Designing a minibinder against a Rhodobacterales family 8 glycosyl transferase

Target sequence: MTTELRKWYFCLNEKGFEQVWGQVRVAVASCLARTRLRPVCLYNGSSEAHVARLRGLGVEVVAHRSSLEPLLRRAYGSAYDTFSGHWLRIDIPALEQEDDLVLYTDVDVMFLAHPAPPRLRKPLAAAPERYRWRYPHFNSGVLLMNVPKLRALAEPFAESIARRFREPWSPPGHDQVSYNSFFRWRHARLPHGMNWKPYWGLGRDVSIVHFHGPKPENIRALVAGGGERFIPQYRNLWRLDPGAYAYYAGLFEEFEAA

Starting binder sequence: MKKKDSKETRRKALKAVDRLAEDLLEEMDDLENVIIMLKLYIKKLKKQPGIAQELVEAVAKRFAKRMGMSEEEAEKLLKEVKEAFGDLFDDDDD

Here is the predicted structure of the unmutated complex.
């Protein structure tokens, strides 16, 4: 019972909802078509229309404001709404009351099969970022969460985040920086197929594709040479395997049209 | 004395911006958002005593280089940094 992965969490705030809606639609459609996972969204906002759209896809919506909101507002100022959405995931272990093991992903993912995670004795599991064998740095876009262990670490993790934000020489940064800083030596290795980036090539046992770098809508612009809105890294990632990006973008388009 | 603190301060600031650039290259897809993150860091630096405009400009130039910005993008960034913080800098850090 507690060893089977049953829930998938993702996070959205009201700002940027429309910008990522196409990604959300595909992530949810692929989850429901290819897995037994129940999608749950932590939503920070007041829009009844957004909630209704998410519920219309079959998503359980949990209205939630980040437990770190005062710290994040001080750090980001007027940019709070731009950068705060991913930070909601910090609160998943406190909110989850039923399952000992849950999945978190960013919304730029596509499910190809039901994920079959290893047993997780560490607080979380994650896969590498750009270089698939370069540990202990990890990509936090897919996290397998051991809920009781993360809950037990919630206070020291929050304290580590607050200390980083108070340091005069520490930039605010992303929440992934905080995850890597605190869990550098406290995480297990997630199978690469549960966080498969297209720049790793065509994968054999892929359950979750993570469009790290250019998204399917961006690939067309990159082919045409119009990448001025993107940092140069997106072109560099795409160039590692344009064929794999095209293949997974094609699968994405099939879900998009369905 | 201030020069010793200024050397340590400069080293810390440049190391931190290298880390910020590395982190942003891995996580952000929008040049505008990347620039907002740098501006947030510069705002934090400006609150520190003795921070000169020269250091803030060095931070921005290093960031632009680490992010792989074109000359045009880097010039735009430096102009925005100078406009945001040029008149408010403390000139007595020597």
């Amino acid at each position: 019972m507690t060893t089977e992965l049953r829930k998938w969490y993702f996070c959205l705030n009201e700002k940027g909802f429309e910008q990522v809606w196409g990604q959300v639609r595909v992530a949810v459609a692929s989850c429901l078509a290819r897995t037994r996972l129940r999608p749950v969204c932590l939503y920070n906002g007041s829009s009844e229309a957004h909630v209704a759209r998410l519920r219309g896809l079959g998503v359980e919506v949990v209205a939630h404001r980040s437990s770190l909101e005062p710290l994040l507002r001080r750090a980001y100022g007027s940019a709070y709404d731009t950068f705060s959405g991913h930070w909601l995931r910090i609160d998943i272990p406190a909110l989850e009351q039923e399952d000992d093991l849950v999945l978190y992903t960013d919304v730029d993912v596509m499910f190809l099969a039901h994920p079959a995670p290893p047993r997780l004795r560490k607080p979380l599991a994650a896969a590498p970022e750009r270089y698939r064998w370069r540990y202990p740095h990890f990509n936090s876009g897919v996290l397998l969460m051991n809920v009781p262990k993360l809950r037990a670490l919630a206070e020291p993790f929050a304290e580590s985040i607050a200390r980083r934000f108070r340091e005069p020489w520490s930039p605010p940064g992303h929440d992934q920086v905080s995850y890597n800083s605190f869990f550098r030596w406290r995480h297990a290795r997630l199978p690469h197929g549960m966080n498969w980036k297209p720049y790793w090539g065509l994968g054999r046992d892929v359950s979750i594709v993570h469009f790290h770098g250019p998204k399917p809508e961006n690939i067309r612009a990159l082919v045409a040479g119009g990448g001025e809105r993107f940092i140069p890294q997106y072109r560099n990632l795409w160039r590692l395997d344009p064929g794999a990006y095209a293949y997974y973008a094609g699968l994405f388009e099939e879900f998009e049209a369905a | 004395m201030k020069k010793k603190d200024s050397k340590e301060t400069r080293r810390k600031a440049l190391k931190a911006v290298d880390r910020l650039a590395e982190d942003l290259l891995e996580e952000m897809d929008d040049l505008e958002n990347v620039i907002i993150m740098l501006k947030l860091y510069i705002k934090k630096l400006k609150k520190q005593p003795g921070i000169a405009q020269e250091l803030v400009e060095a931070v921005a130039k290093r960031f632009a280089k680490r992010m792989g910005m074109s000359e045009e993008e880097a010039e735009k960034l430096l102009k925005e940094v100078k406009e945001a913080f040029g008149d408010l800098f403390d000139d007595d850090d020597d």

Every structure and binding outcome here comes from computation rather than experiment.

Is A13K/E26R/M28L predicted to be harmful or helpful? In the binder's first helix, A13 grazes target W169, and E26 hydrogen-bonds to target H137 and H212 near E129. Binder loop residue M28 rests against target F83 and H174. Very harmful, apparently: no reliable bound structure emerges. Arginine might seem to suit the acidic E129, but any of the three substitutions could be responsible. The starting design stays the running best.

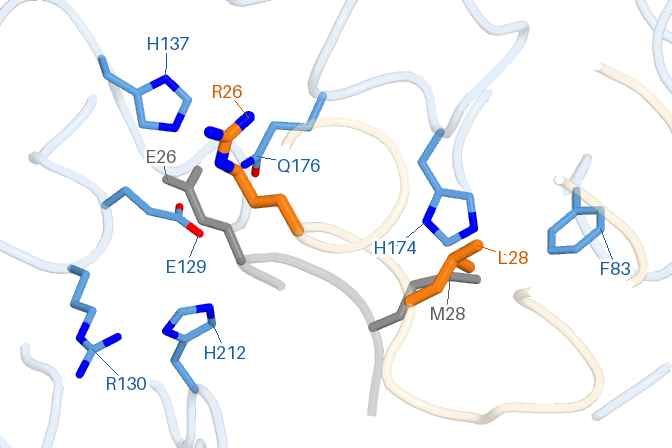
E26R and M28L with target F83, E129, H137, H174 and H212; in close-ups, old side chains are gray, new ones orange and target residues blue. These views use one predicted model apiece and draw its polar contacts as dashes; the text follows the consensus of the predictions, so the two can differ.

Binder D23, in helix 1, touches target V177, while E73, in helix 4, brushes target E228. Would you estimate that D23Q/E73Q strengthens, weakens or preserves predicted binding? Strengthens, by this estimate, and both substitutions are carried forward. Q23 adds contact with target G173, Q73 hydrogen-bonds to the backbone of E228 and F230, and binder D30 gains a salt bridge to target R229. Neutral amides probably suit greasy V177 and acidic E228 better than carboxylates do.

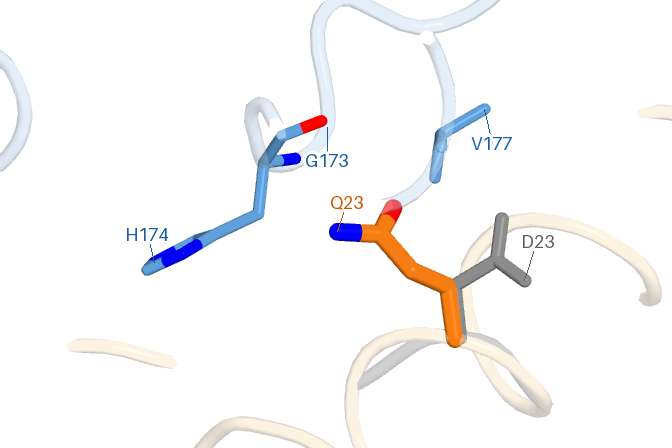
D23Q with target G173, H174 and V177.

Binder loop residue D29 touches target Y234 and shares a backbone hydrogen bond with I231. Does D29L make the modelled binder less effective? No; about equally effective, so the running best stands. Leucine only skims I231 and Q233, and the D30 salt bridge disappears, while binder E27 gains a hydrogen bond to target H174. The lost contacts seem dispensable or compensated.

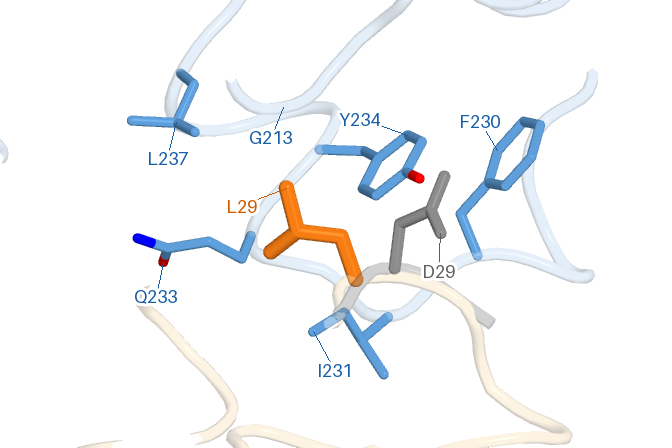
D29L with target I231, Q233 and Y234.

In binder helix 2, N33 touches target F83, and K44 hydrogen-bonds to the backbone of target F165, E167 and S170. Binder loop residue G68 grazes target P232. For predicted binding, is N33V/K44W/G68Y an upgrade or a downgrade? A downgrade, and it is dropped. V33 keeps F83, Y68 leans on P232, and W44 lies against P168 and W169 without lysine's hydrogen bonds. Losing those is a plausible cause, though not an isolated one.

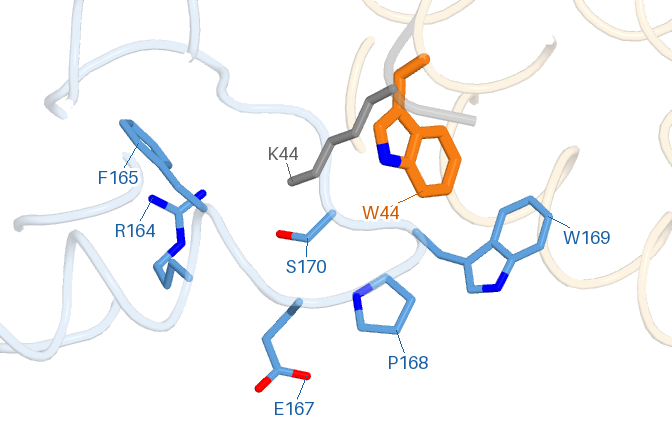
K44W with target F165, E167, P168, W169 and S170.

Binder L20, in helix 1, sits against target P171, and loop residue D30 pairs with target R229. Is L20I/D30K predicted to bind less well than the running best? Yes, far weaker binding is predicted, with no dependable placement on the target, so neither substitution is kept. The salt bridge vanished harmlessly with D29L, suggesting another cause: lysine may repel R229, or isoleucine's branched shape may fit poorly.

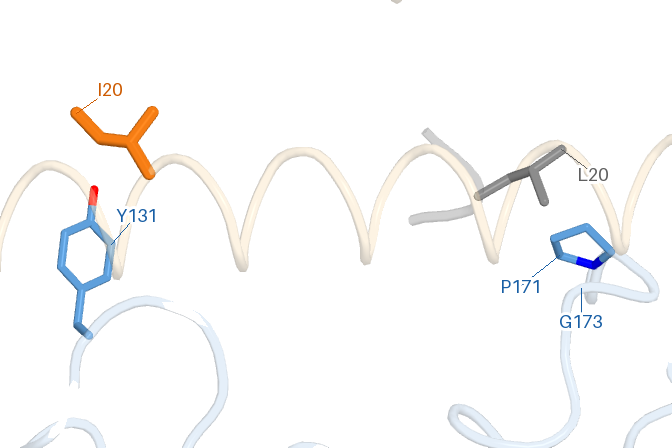
L20I, laid onto the earlier design's pose, with target Y131, P171 and G173.

Binder L24, in helix 1, now makes only glancing contact with target I231. Is L24E harmful or helpful to predicted binding? Helpful, apparently, and it joins the running best. Glutamate hydrogen-bonds to target H174, whose imidazole ring probably favors a polar partner. Binder M28 also shifts from target F83 toward H212, G213 and Q233, which may contribute.

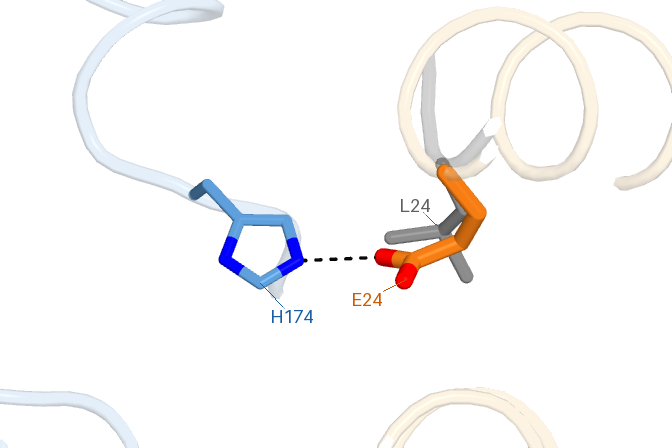
L24E with target H174.

Binder K12, in helix 1, lies against target W169. What is your best estimate: does K12R strengthen, weaken or preserve modelled binding? Preserves it, by this estimate, and lysine stays. Arginine touches the same tryptophan, and either long, positive side chain can presumably lie along its ring.

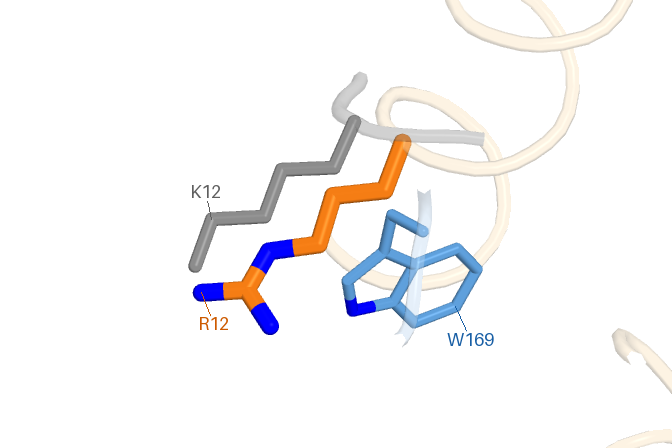
K12R with target W169.

Binder K44 hydrogen-bonds to the backbone of target F165, E167 and S170, while Q73 at this point only brushes target F230 and P232. Is K44R/Q73I expected to render the binder less effective? No; about equally effective, and neither is adopted. Arginine keeps those hydrogen bonds and touches P172, suggesting that either positive donor suits this site. I73 just reaches E228, so position 73 may not need an amide.

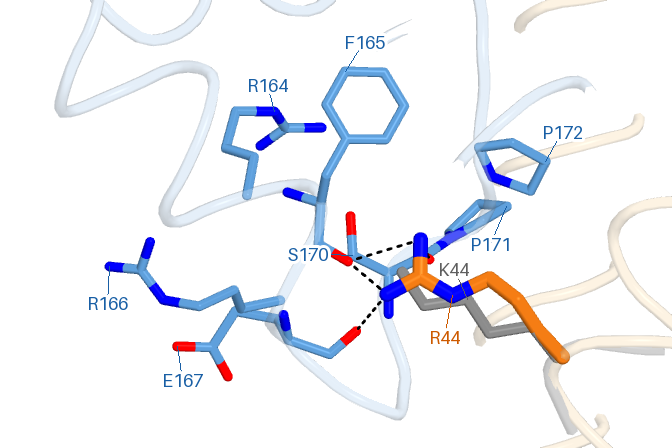
K44R with target F165, E167, S170 and P172.

Binder R19, in helix 1, and I51, in the loop after helix 2, both skim target W169. Is R19S/I51P a predicted upgrade or downgrade? Neither; a sideways move that leaves the running best unchanged. Neither new residue keeps steady contact with the target, while binder L31 gains a backbone hydrogen bond to target R229. The light touches on W169 probably contribute little.

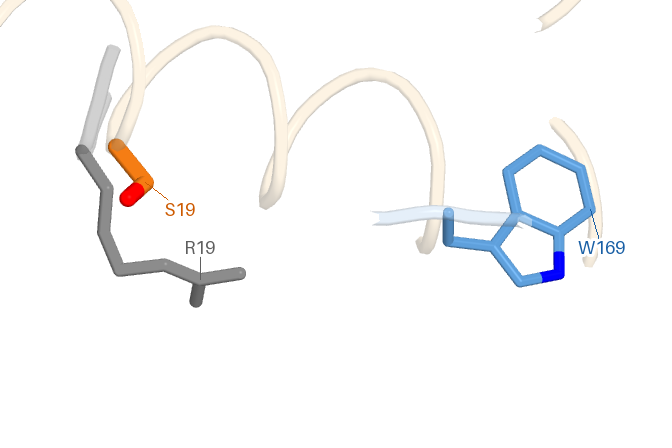
R19S with target W169.

Binder L45, in helix 2, rests on target W169. Would L45Y be expected to bind less well than the running best? No, comparable binding is expected, and leucine stays. Tyrosine meets the same tryptophan, so an aromatic ring seems to offer no advantage over an aliphatic chain.

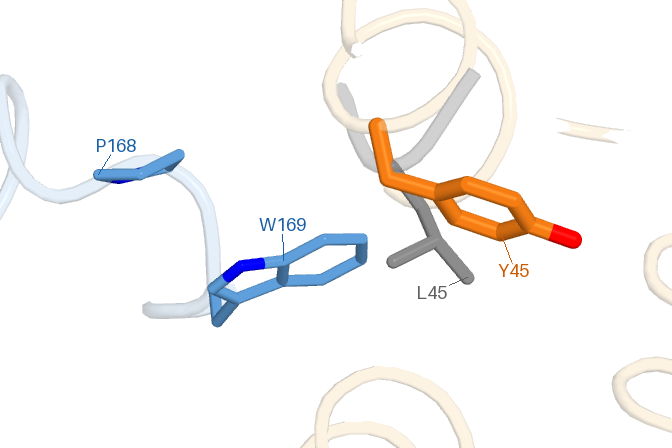
L45Y with target P168 and W169.

Binder L25, in helix 1, touches target Q233, and L40, in helix 2, touches target Y76 and F83. Binder A84, in helix 4, has no lasting target contact. Is L25K/L40V/A84L computed to be harmful or helpful? Helpful, apparently, and all three are carried forward. K25 keeps Q233, V40 trades F83 for P172, and L84 stays off the target. Binder M37 gains contact with target Y76. The smaller valine may let helix 2 settle more snugly, but no substitution can take the credit alone.

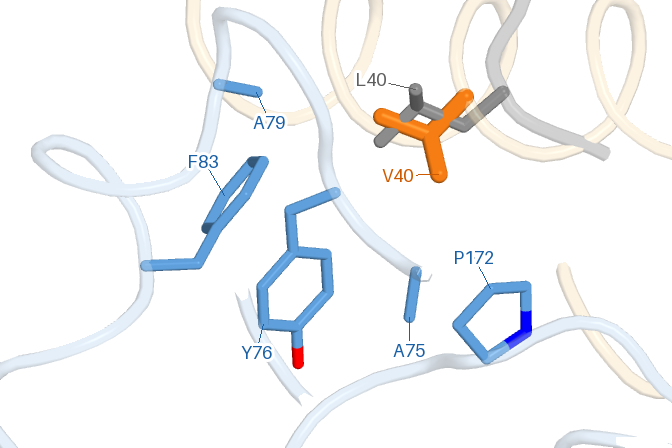
L40V with target Y76, F83 and P172.

Binder T9, in helix 1, touches target W169. In the binder loop, M28 contacts target H212, G213, Q233, Y234 and L237, while D29 grazes F83, H174, I231 and Y234. Would you estimate that T9V/M28Q/D29E strengthens, weakens or preserves computed binding? Preserves it, by this estimate, so the running best holds. V9 keeps W169, and E29 leans on H174. Q28 loses Q233 and L237 but retains methionine's backbone hydrogen bond to Y234, which may matter more than side-chain greasiness.

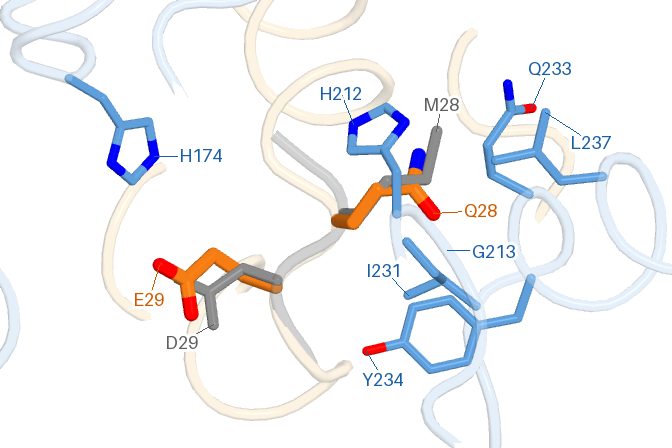
M28Q and D29E with target H174, H212, G213 and Y234.

In binder helix 1, E24 hydrogen-bonds to target H174, and E27 rests against the same histidine. Does E24R/E27M render the binder less effective in the prediction? Yes, far less effective: no credible complex forms, and the variant is discarded. Removing both acids and adding a bulky positive residue probably spoils the fit around H174, though the two effects cannot be separated.

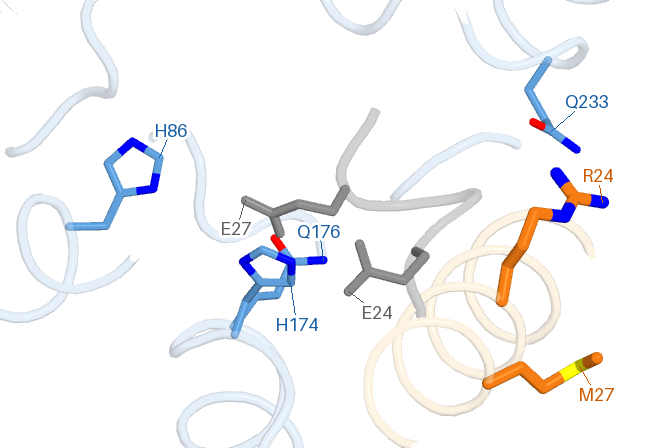
E24R and E27M, laid onto the earlier design's pose, with target H86, H174, Q176 and Q233.

Binder K12 lies on target W169, and M28 nestles among target H212, G213, Q233, Y234 and L237. For modelled binding, is K12R/M28Q an upgrade or a downgrade? Neither; a sideways move, and it is not adopted. R12 keeps W169, and Q28 retains most of methionine's contacts, including the backbone hydrogen bond to Y234. An unbranched side chain of similar length again appears sufficient.

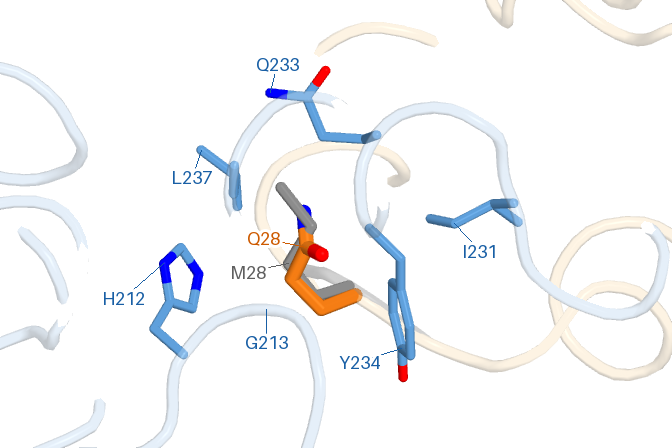
M28Q with target H212, G213, Q233, Y234 and L237.

In binder helix 2, M37 touches target Y76, F83, G173 and H174, and K44 hydrogen-bonds to the backbone of target F165, E167 and S170. Binder E72, in helix 4, sits near the like charge of target E228. Would M37R/K44Y/E72A be expected to bind less well than the running best? Yes, weaker binding is predicted, and the variant is set aside. R37 loses Y76 and G173, Y44 hydrogen-bonds only to F165, and A72 leaves the interface. The losses at 37 and 44 probably outweigh any relief from charge repulsion.

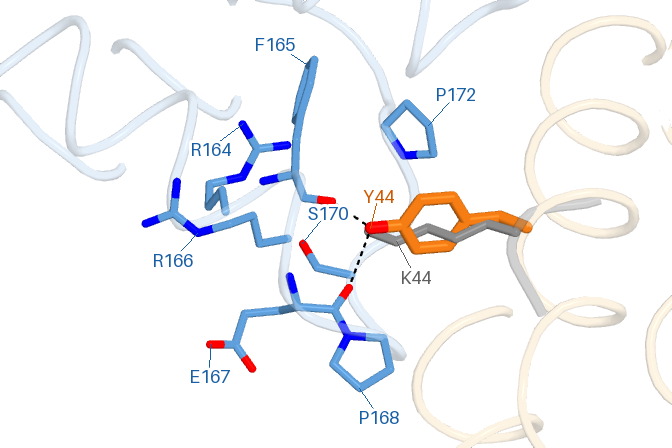
K44Y with target F165, E167, P168 and S170.

The best design overall combines D23Q/L24E/L25K/L40V/E73Q/A84L. It has a confidently modelled interface and is predicted to bind far better than the start.

Final binder sequence: MKKKDSKETRRKALKAVDRLAEQEKEEMDDLENVIIMLKVYIKKLKKQPGIAQELVEAVAKRFAKRMGMSEEQAEKLLKEVKELFGDLFDDDDD

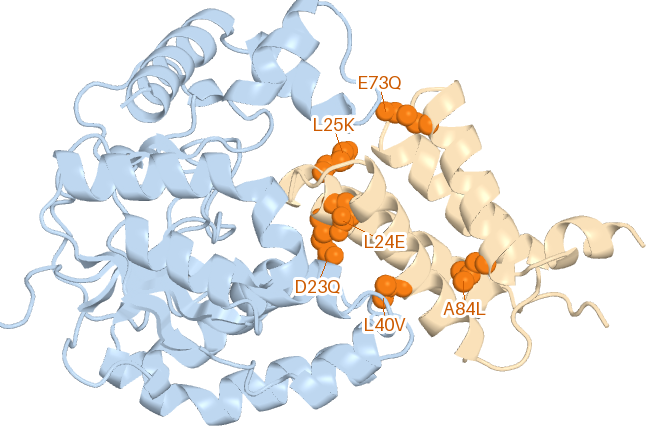
The whole final complex, with the target pale blue, the binder pale orange and side chains that differ from the start as orange spheres.

The predictions favor a polar partner for target H174, with glutamate at binder position 24 the only lone substitution to improve the design. They favor uncharged residues at binder 23 and 73, and lysine or arginine at 44 to hydrogen-bond with the backbone of target F165, E167 and S170. Nonpolar binder residues L20, M37 and V40 cover target P171, Y76, F83 and P172, while methionine or glutamine at 28 fits beside target H212 and G213. Binder position 29, along with positions 9, 12, 19, 45 and 51 around target W169, tolerates the alternatives tried, without predicted gain.

The predictions argue against aromatics at binder 44, arginine at 37, and reversing the charge of E24, E26 or D30. Each of these came with other substitutions, so they remain cautions rather than isolated effects.